The binder covers a patch of bacterial corrinoid adenosyltransferase where helices rich in charged side chains lie beside a loop carrying hydrophobic ones. It is a minibinder of 64 residues. Every structure and outcome here expresses a computer model's view of the interface, and none is a laboratory measurement.

Target sequence: MKIYTKTGDAGTTSLIGGKRVPKYHIRLDAYGTVDELNSYIGLIREQIKDTNTNKLLLKIQNNLFTVGSFLAMDNEKDYEKFKIQKLQQSEINILEQEIDRMDAELPALQNFILPGGNTVASFCHIARSVCRRAERKANLLSAESTVDEILLKYLNRLSDYLFVLSRILIKNLKGDEIYWSTKL

Starting binder: NELVELLAEAIRSDDPEEIIRKTREIKEKFSSLSNKEKRRARFKAKDKYPNQSEYSNQVLVLVS

Predicted starting complex, target first:
């Protein structure tokens, strides 16, 4: 049997026979990572002068607060008690439509690119990596609790948006994308 | 859907050179599809097999 280093892989889930303190719960780790992601989105948004991109990043931050809130809750009564509106498929469609728009302005890639090119694009790649970690944490939670698939799809698509946003930011600053090379 | 399955193979690969070869083959085989159509197929493949590879975000643009 394989042994992994992830929480809960040590052959015990200390949460099975009794709950741990909330800060060690898989649920806490999932929404804590979404909160970290949201902080990086805020950092990126402070750097963006384009009004439409700034507004979308703010909408993303509101949506990430919603995602974190649902990951923190473990029953339907909490949803109704706090009257938090569920995340809708239309928010995923907005990300996809903006990816479409940006990609139409970008040259095709011939190979993998390295993260970087300017400061804001680098923060986008950091946020992208945290976003992928948030998705993995939420998927881990979904193995033990009901998690709305829309939340998982949103995080998945957001990482794609951040990748393409990083490319647009480099293009707009007339920077160069650096191809990954295996011939050193 | 053949396109979605081929994209899923690329998304799940841990070998960058294999990914590049697979995405080039996909671009040639499905050259009649628009970039938007290929992008939607990639979204479907990625939604089906989330977080399979650290390279999955780049597959999106390599097939464009």
């Amino acid at each position: 049997m394989k042994i992994y280093t992830k929480t809960g892989d040590a052959g015990t889930t200390s949460l099975i026979g009794g709950k741990r303190v909330p800060k060690y719960h898989i649920r806490l780790d999932a929404y804590g990572t979404v909160d970290e992601l949201n902080s990086y989105i805020g950092l990126i948004r402070e750097q963006i002068k384009d009004t439409n991109t700034n507004k979308l990043l703010l909408k993303i931050q509101n949506n990430l607060f919603t995602v974190g809130s649902f990951l923190a809750m473990d029953n339907e009564k909490d949803y109704e008690k706090f009257k938090i509106q569920k995340l809708q498929q239309s928010e995923i469609n907005i990300l996809e439509q903006e990816i479409d728009r940006m990609d139409a302005e970008l040259p095709a890639l011939q190979n993998f690119i390295l993260p970087g090119g300017n400061t804001v694009a680098s923060f986008c790649h950091i946020a992208r990596s945290v976003c992928r970690r948030a998705e993995r944490k939420a998927n881990l939670l979904s193995a033990e609790s009901t998690v709305d698939e829309i939340l998982l799809k949103y995080l998945n698509r957001l990482s794609d948006y951040l990748f393409v946003l990083s490319r647009i930011l480099i293009k707009n600053l007339k920077g160069d994308e650096i191809y990954w090379s295996t011939k050193l | 859907n053949e396109l979605v399955e081929l994209l899923a193979e690329a998304i799940r690969s841990d070998d960058p050179e294999e990914i590049i070869r697979k995405t080039r083959e996909i671009k040639e085989k499905f050259s009649s599809l628009s970039n938007k159509e290929k992008r939607r197929a990639r979204f479907k493949a990625k939604d089906k097999y989330p977080n399979q590879s650290e390279y999955s975000n780049q597959v999106l643009v390599l097939v464009s």

Below, residues numbered up to 64 are the binder's, and all higher numbers are the target's. Each step modifies the incumbent, the best design so far, and is judged against it. Substitutions carry forward only when the incumbent is replaced.

Step 1 makes P16F and I19R in helix 2, where both original residues rest on the target's F112 and P16 also meets W180. Should these substitutions be made, recognition of the target is predicted to deteriorate sharply. F16 keeps both partners and adds L184, but R19 finds no steady contact. A charged side chain may be a poor replacement for isoleucine beside an aromatic ring.

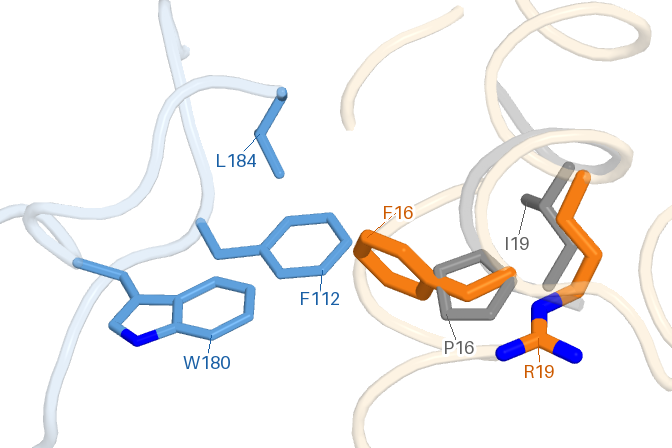
P16F and I19R near F112, W180 and L184, with old side chains gray, new ones orange and target residues blue. These views use one predicted model apiece and draw its polar contacts as dashes; the text goes by what most predictions agree on, which may be fewer bonds.

Step 2 combines E17I, F43R and E54S. E17 grazes T182, E54 grazes R132, and F43 lies against E96, I99 and R157. All told, the variant is expected to bind far more weakly. The model cannot place it confidently, so any explanation is tentative, but arginine at 43 could be repelled by R157.

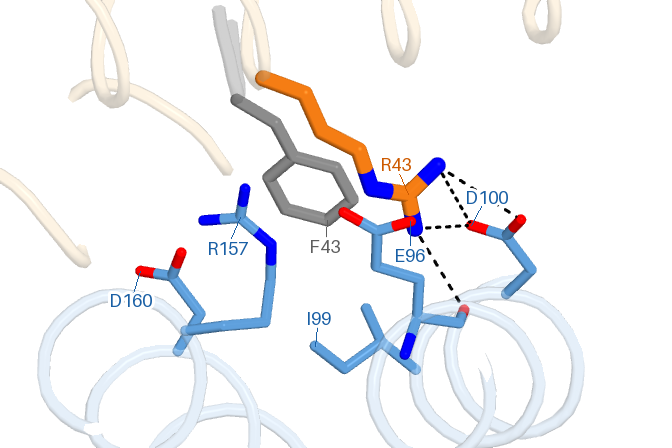
F43R among E96, I99, D100, R157 and D160.

Step 3 tries R39H, N51H and V61I. R39 forms salt bridges with D100 and D103, N51 has no steady partner, and V61 touches L109 and F163. The set probably makes little difference to modelled binding. H39 hydrogen-bonds to the same aspartates, while I61 also reaches V164 and R167. The added packing may offset the lost salt bridges.

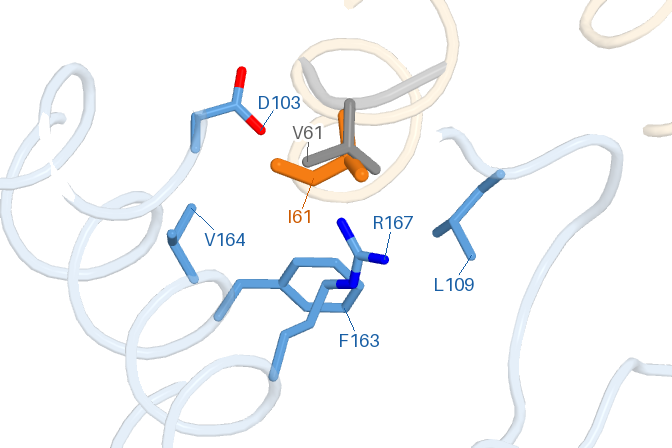
V61I with L109, F163, V164 and R167.

Step 4 brings E54D, S56L and N57Q. E54 skims R132, S56 hydrogen-bonds to it, and N57 hydrogen-bonds to R128, S159 and D160 while leaning on F163. In silico, affinity declines relative to the incumbent. D54 gains a salt bridge to R132, but L56 loses its contact, Q57 lets go of D160 and F163, and P16 and I19 leave F112. Glutamine may be too long for the asparagine's niche.

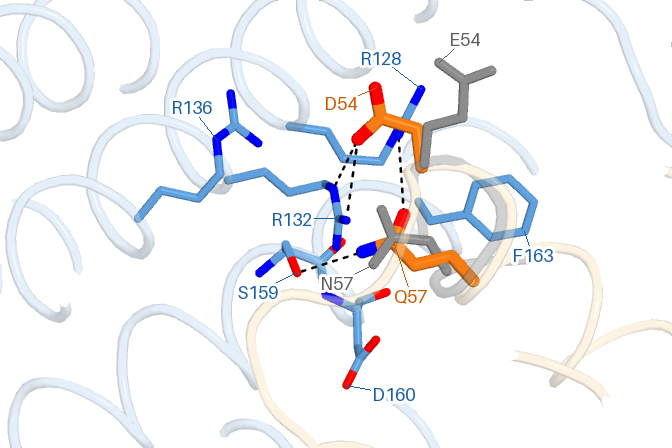
N57Q and E54D near R128, R132, S159, D160 and F163.

Step 5 pairs I19V, at an F112 contact, with F43L, at the ring lying on E96, I99 and R157. The pair makes predicted binding weaker. V19 still meets F112, but L43 misses I99, and D47 loses its hydrogen bond to N156. The smaller side chains plausibly fill the interface less well.

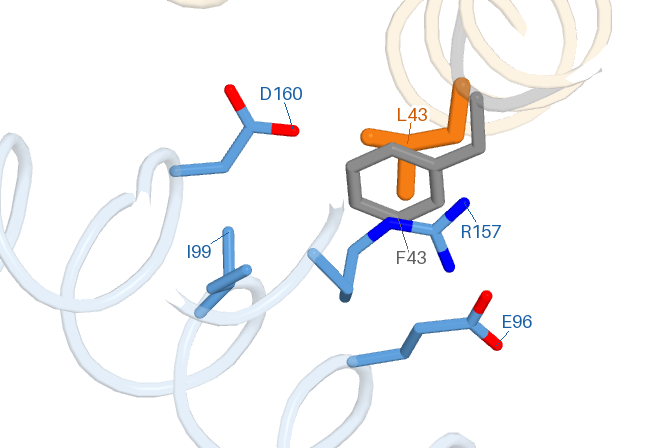
F43L beside E96, I99, R157 and D160.

Step 6 introduces K36Y, K46L and L60I. K36 brushes D100, K46 hydrogen-bonds to N156 and forms a salt bridge with D160, and L60 rests on D160. With these substitutions, recognition is expected to deteriorate greatly. No reliable pose emerges. Leucine can make neither of lysine's polar side-chain bonds, which is one possible cause.

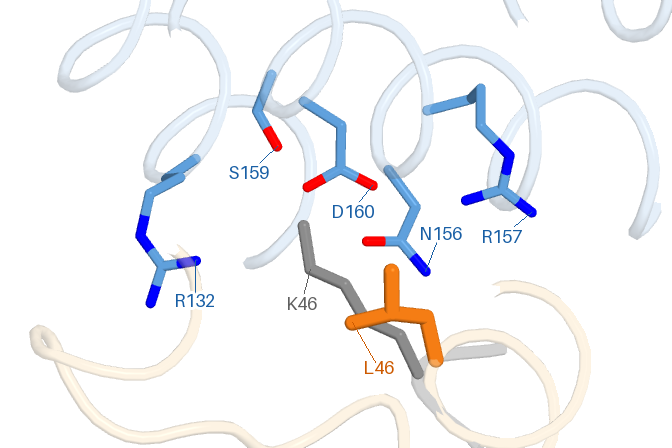
K46L laid onto the earlier pose, near R132, N156 and D160.

Step 7 makes P16G and F43M, replacing the proline on F112 and W180 and the ring on E96, I99 and R157. Taken together, they give a variant predicted to bind much more weakly. Its placement is uncertain. Glycine offers no side chain to pack and methionine no flat face, so both patches may loosen.

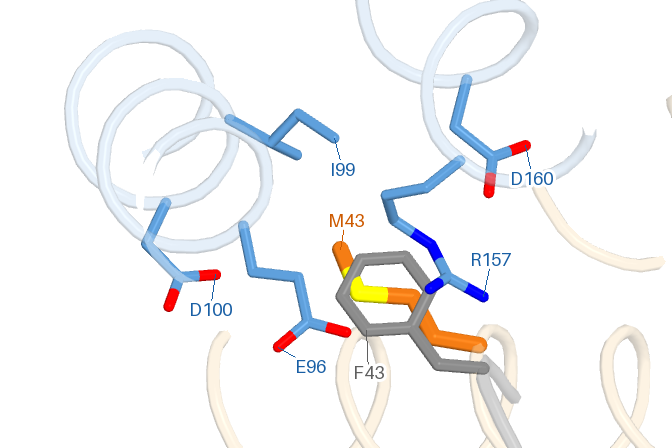
F43M with E96, I99, R157 and D160.

Step 8 tests N57Y and Q58L in helix 4. N57 bonds to R128, S159 and D160, while Q58 lies against F112 and F163 and hydrogen-bonds to the I113 backbone. The pair probably impairs binding severely, according to the model. It yields no trustworthy pose. Amides can both donate and accept hydrogen bonds, and this spot may need that despite its aromatic surroundings.

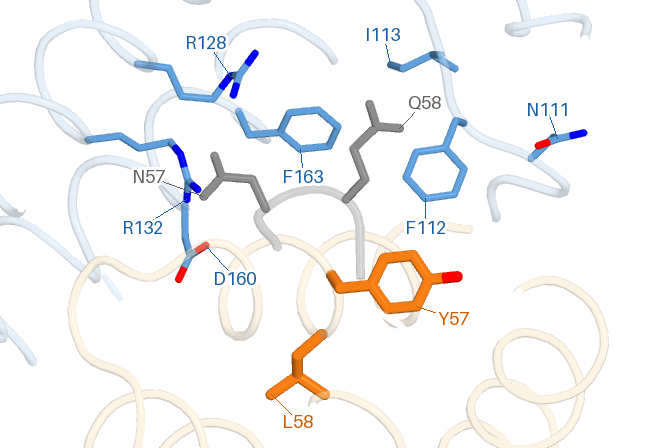
N57Y and Q58L laid onto the earlier pose, near F112, I113, R128, D160 and F163.

Step 9 applies N1D, N51E and S56A. Neither asparagine has a steady contact, and S56 hydrogen-bonds to R132. Computed affinity falls below the incumbent's. D1 and A56 have no steady partner, and E51 only grazes N139. E54 gains salt bridges to R128 and R132, but P16 leaves F112 and N57 stops packing against R128. These mixed changes single out no cause.

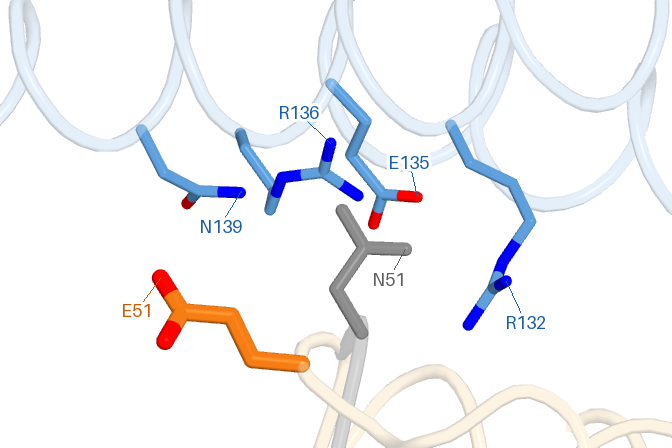
N51E near R132, E135, R136 and N139.

Step 10 joins I20N and F43H. I20 rests on F112, and F43 on E96, I99 and R157. The pair leaves predicted binding about the same. N20 trades its packing for a hydrogen bond to N111, and H43 keeps all of phenylalanine's partners. That suggests a flat ring is what position 43 needs.

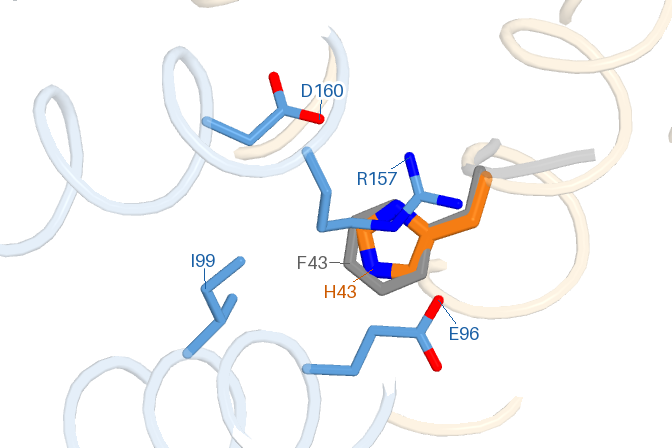
F43H against E96, I99, R157 and D160.

Step 11 makes R24K and N51E. R24 hydrogen-bonds to the Q110 backbone, and N51 has no steady partner. Should both be made, recognition is predicted to improve, and this variant becomes the incumbent. Neither new residue holds a steady contact, so the contacts do not explain the gain.

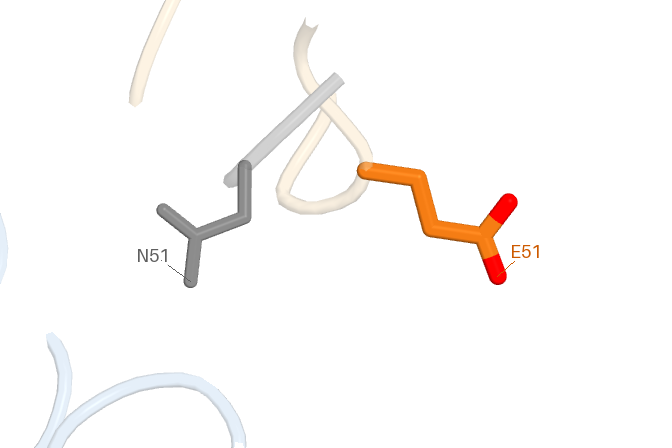
N51E, with the old binder laid onto the new pose and no target residue close enough to draw.

Step 12 tries D47E, Y55H and S56V. D47 touches K153, hydrogen-bonds to N156 and forms a salt bridge with R157; Y55 lies on F112; S56 bonds to R132. Overall, the variant is expected to bind far more weakly. H55 keeps F112 and adds W180, but E47 loses N156, V56 loses R132, and P16 and I19 slip off F112. New salt bridges from E54 apparently cannot compensate.

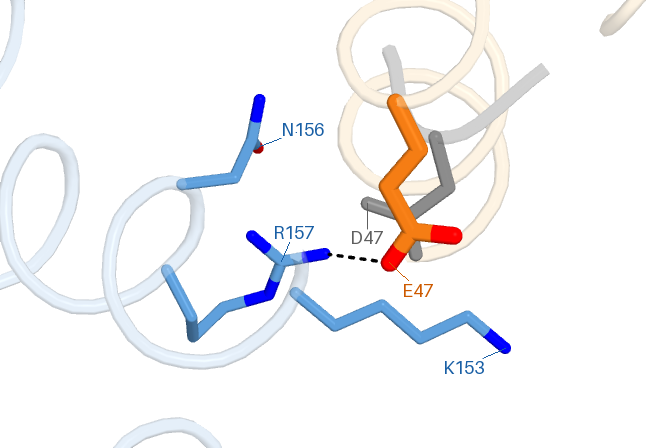
D47E beside K153, N156 and R157.

Step 13 combines I20V, N35F and R39K. I20 contacts F112, N35 has no steady partner, and R39 pairs with D100 and D103. The set probably impairs modelled binding. V20 adds L184 and F35 meets D103, but K39 makes no salt bridge, and R40 loses its own to E96 and D100. Although R42 picks up D103, the acidic patch seems less well matched.

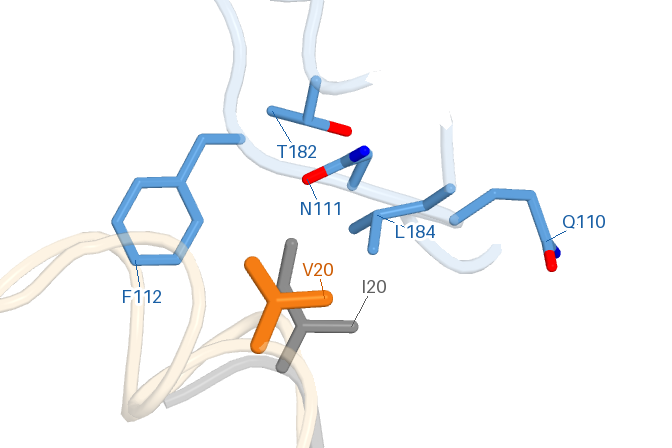
I20V near N111, F112 and L184.

Step 14 introduces T23V and Q52P. T23 makes no steady contact, and Q52, in the loop before helix 4, brushes R132 and N156. In silico, affinity improves over the incumbent, which this variant replaces. V23 stays off the target and P52 only skims R132, so contacts offer no explanation. Proline might stiffen the loop in a useful shape.

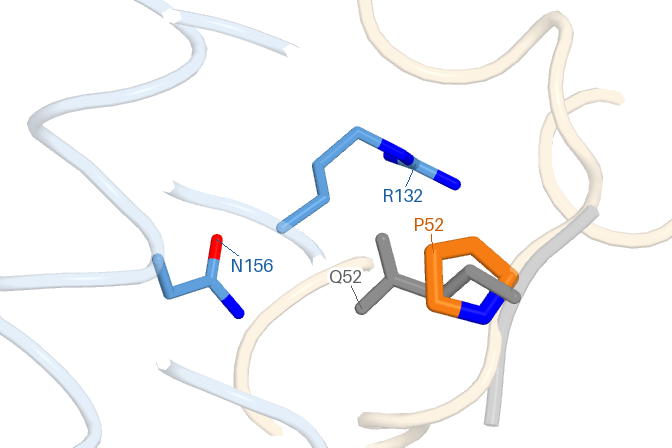
Q52P near R132 and N156.

Step 15 pairs F43Q and K46E. In the incumbent, F43 covers E96, I99, R157 and D160, while K46 bonds to N156, S159 and D160. The pair makes predicted binding much weaker. The binder shifts, with Q43 hydrogen-bonding to N156 and R157, and E46 only to N156. Losing the ring and reversing the charge that faced D160 could both contribute.

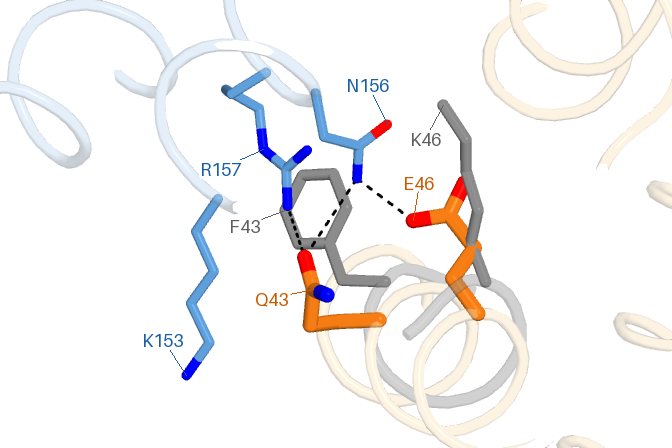
F43Q and K46E near K153, N156 and R157, with the old binder laid onto the new pose.

Step 16 applies R39K and N57Y. R39 pairs with D100 and D103, and N57 hydrogen-bonds to R128, S159 and D160. With both in place, recognition is expected to deteriorate steeply. K39 retains only D100, Y57 packs against D160, F163 and V164 without those hydrogen bonds, and P16 and I20 leave F112. The bulky tyrosine may wedge the binder out of position.

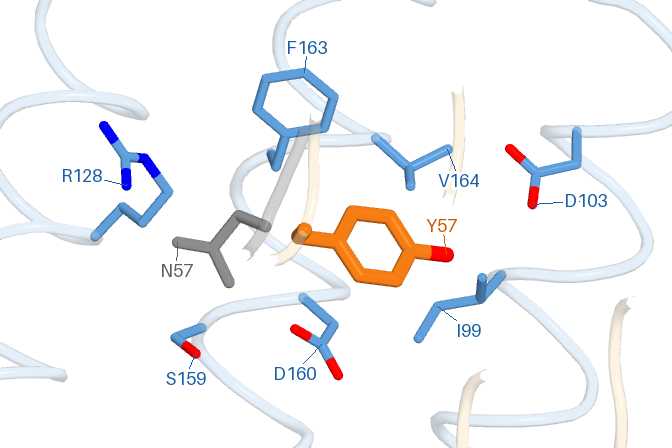
N57Y among R128, S159, D160, F163 and V164.

Step 17 makes A8G, R42Y and S56A. A8 has no steady contact, R42 forms a salt bridge with D160 but sits near the like-charged R157, and S56 hydrogen-bonds to R132. All told, the variant is predicted to bind more strongly and becomes the incumbent. Y42 packs against and hydrogen-bonds to D160, perhaps keeping that partner while avoiding repulsion. G8 stays off the target, and A56 only grazes R132, which now bonds to the E54 backbone. S56A also appears in the weaker step 9, so its own effect is unresolved.

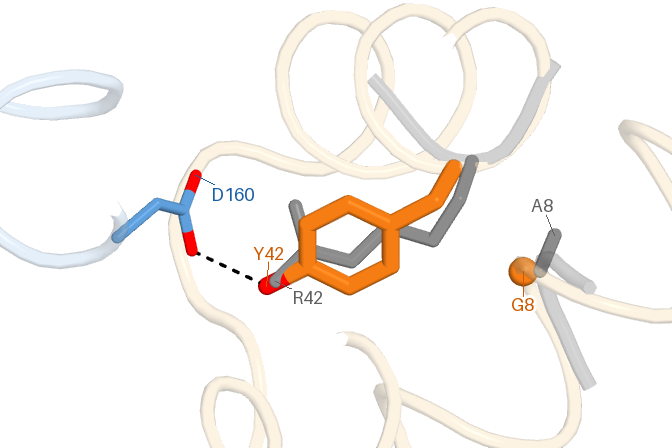
R42Y and A8G, with the target's D160.

This variant is the overall best, carrying A8G, T23V, R24K, R42Y, N51E, Q52P and S56A. Its interface is modelled confidently, and its predicted binding is far better than the starting design's.

Final binder: NELVELLGEAIRSDDPEEIIRKVKEIKEKFSSLSNKEKRRAYFKAKDKYPEPSEYANQVLVLVS

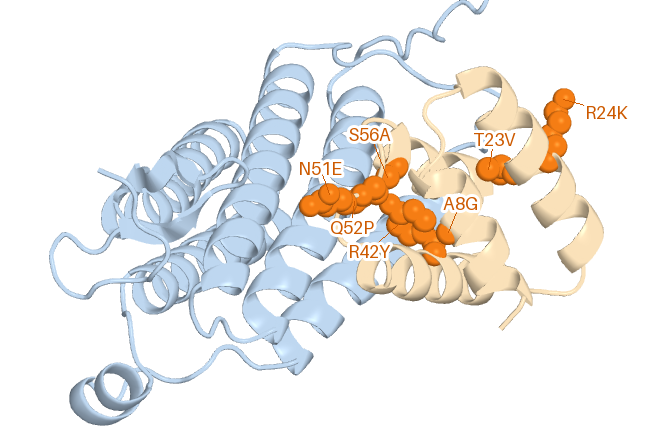
The final complex, with the target pale blue, the binder pale orange and side chains that differ from the start as orange spheres.

Because substitutions come in groups, lessons about single positions remain inferences. The predictions favor nonpolar cover for the target's F112 and L109, supplied by binder positions 16, 19, 20, 55, 61 and 62. They favor amides at 57 and 58, with asparagine reaching R128, S159 and D160 and glutamine reaching the I113 backbone. Along helix 3 they favor arginines at 39 and 40 facing E96, D100 and D103, a flat ring at 43, lysine at 46 for D160, and aspartate at 47 for N156 and R157. Tyrosine at 42 also appears to suit D160, and histidine at 39 or 43, asparagine at 20 and isoleucine at 61 are tolerated in the combinations tried.

The predictions argue against lysine at 39, a nonaromatic residue at 43, loss of the positive charge at 46, larger side chains at 56 or 57, and combinations that pull helix 2 off F112.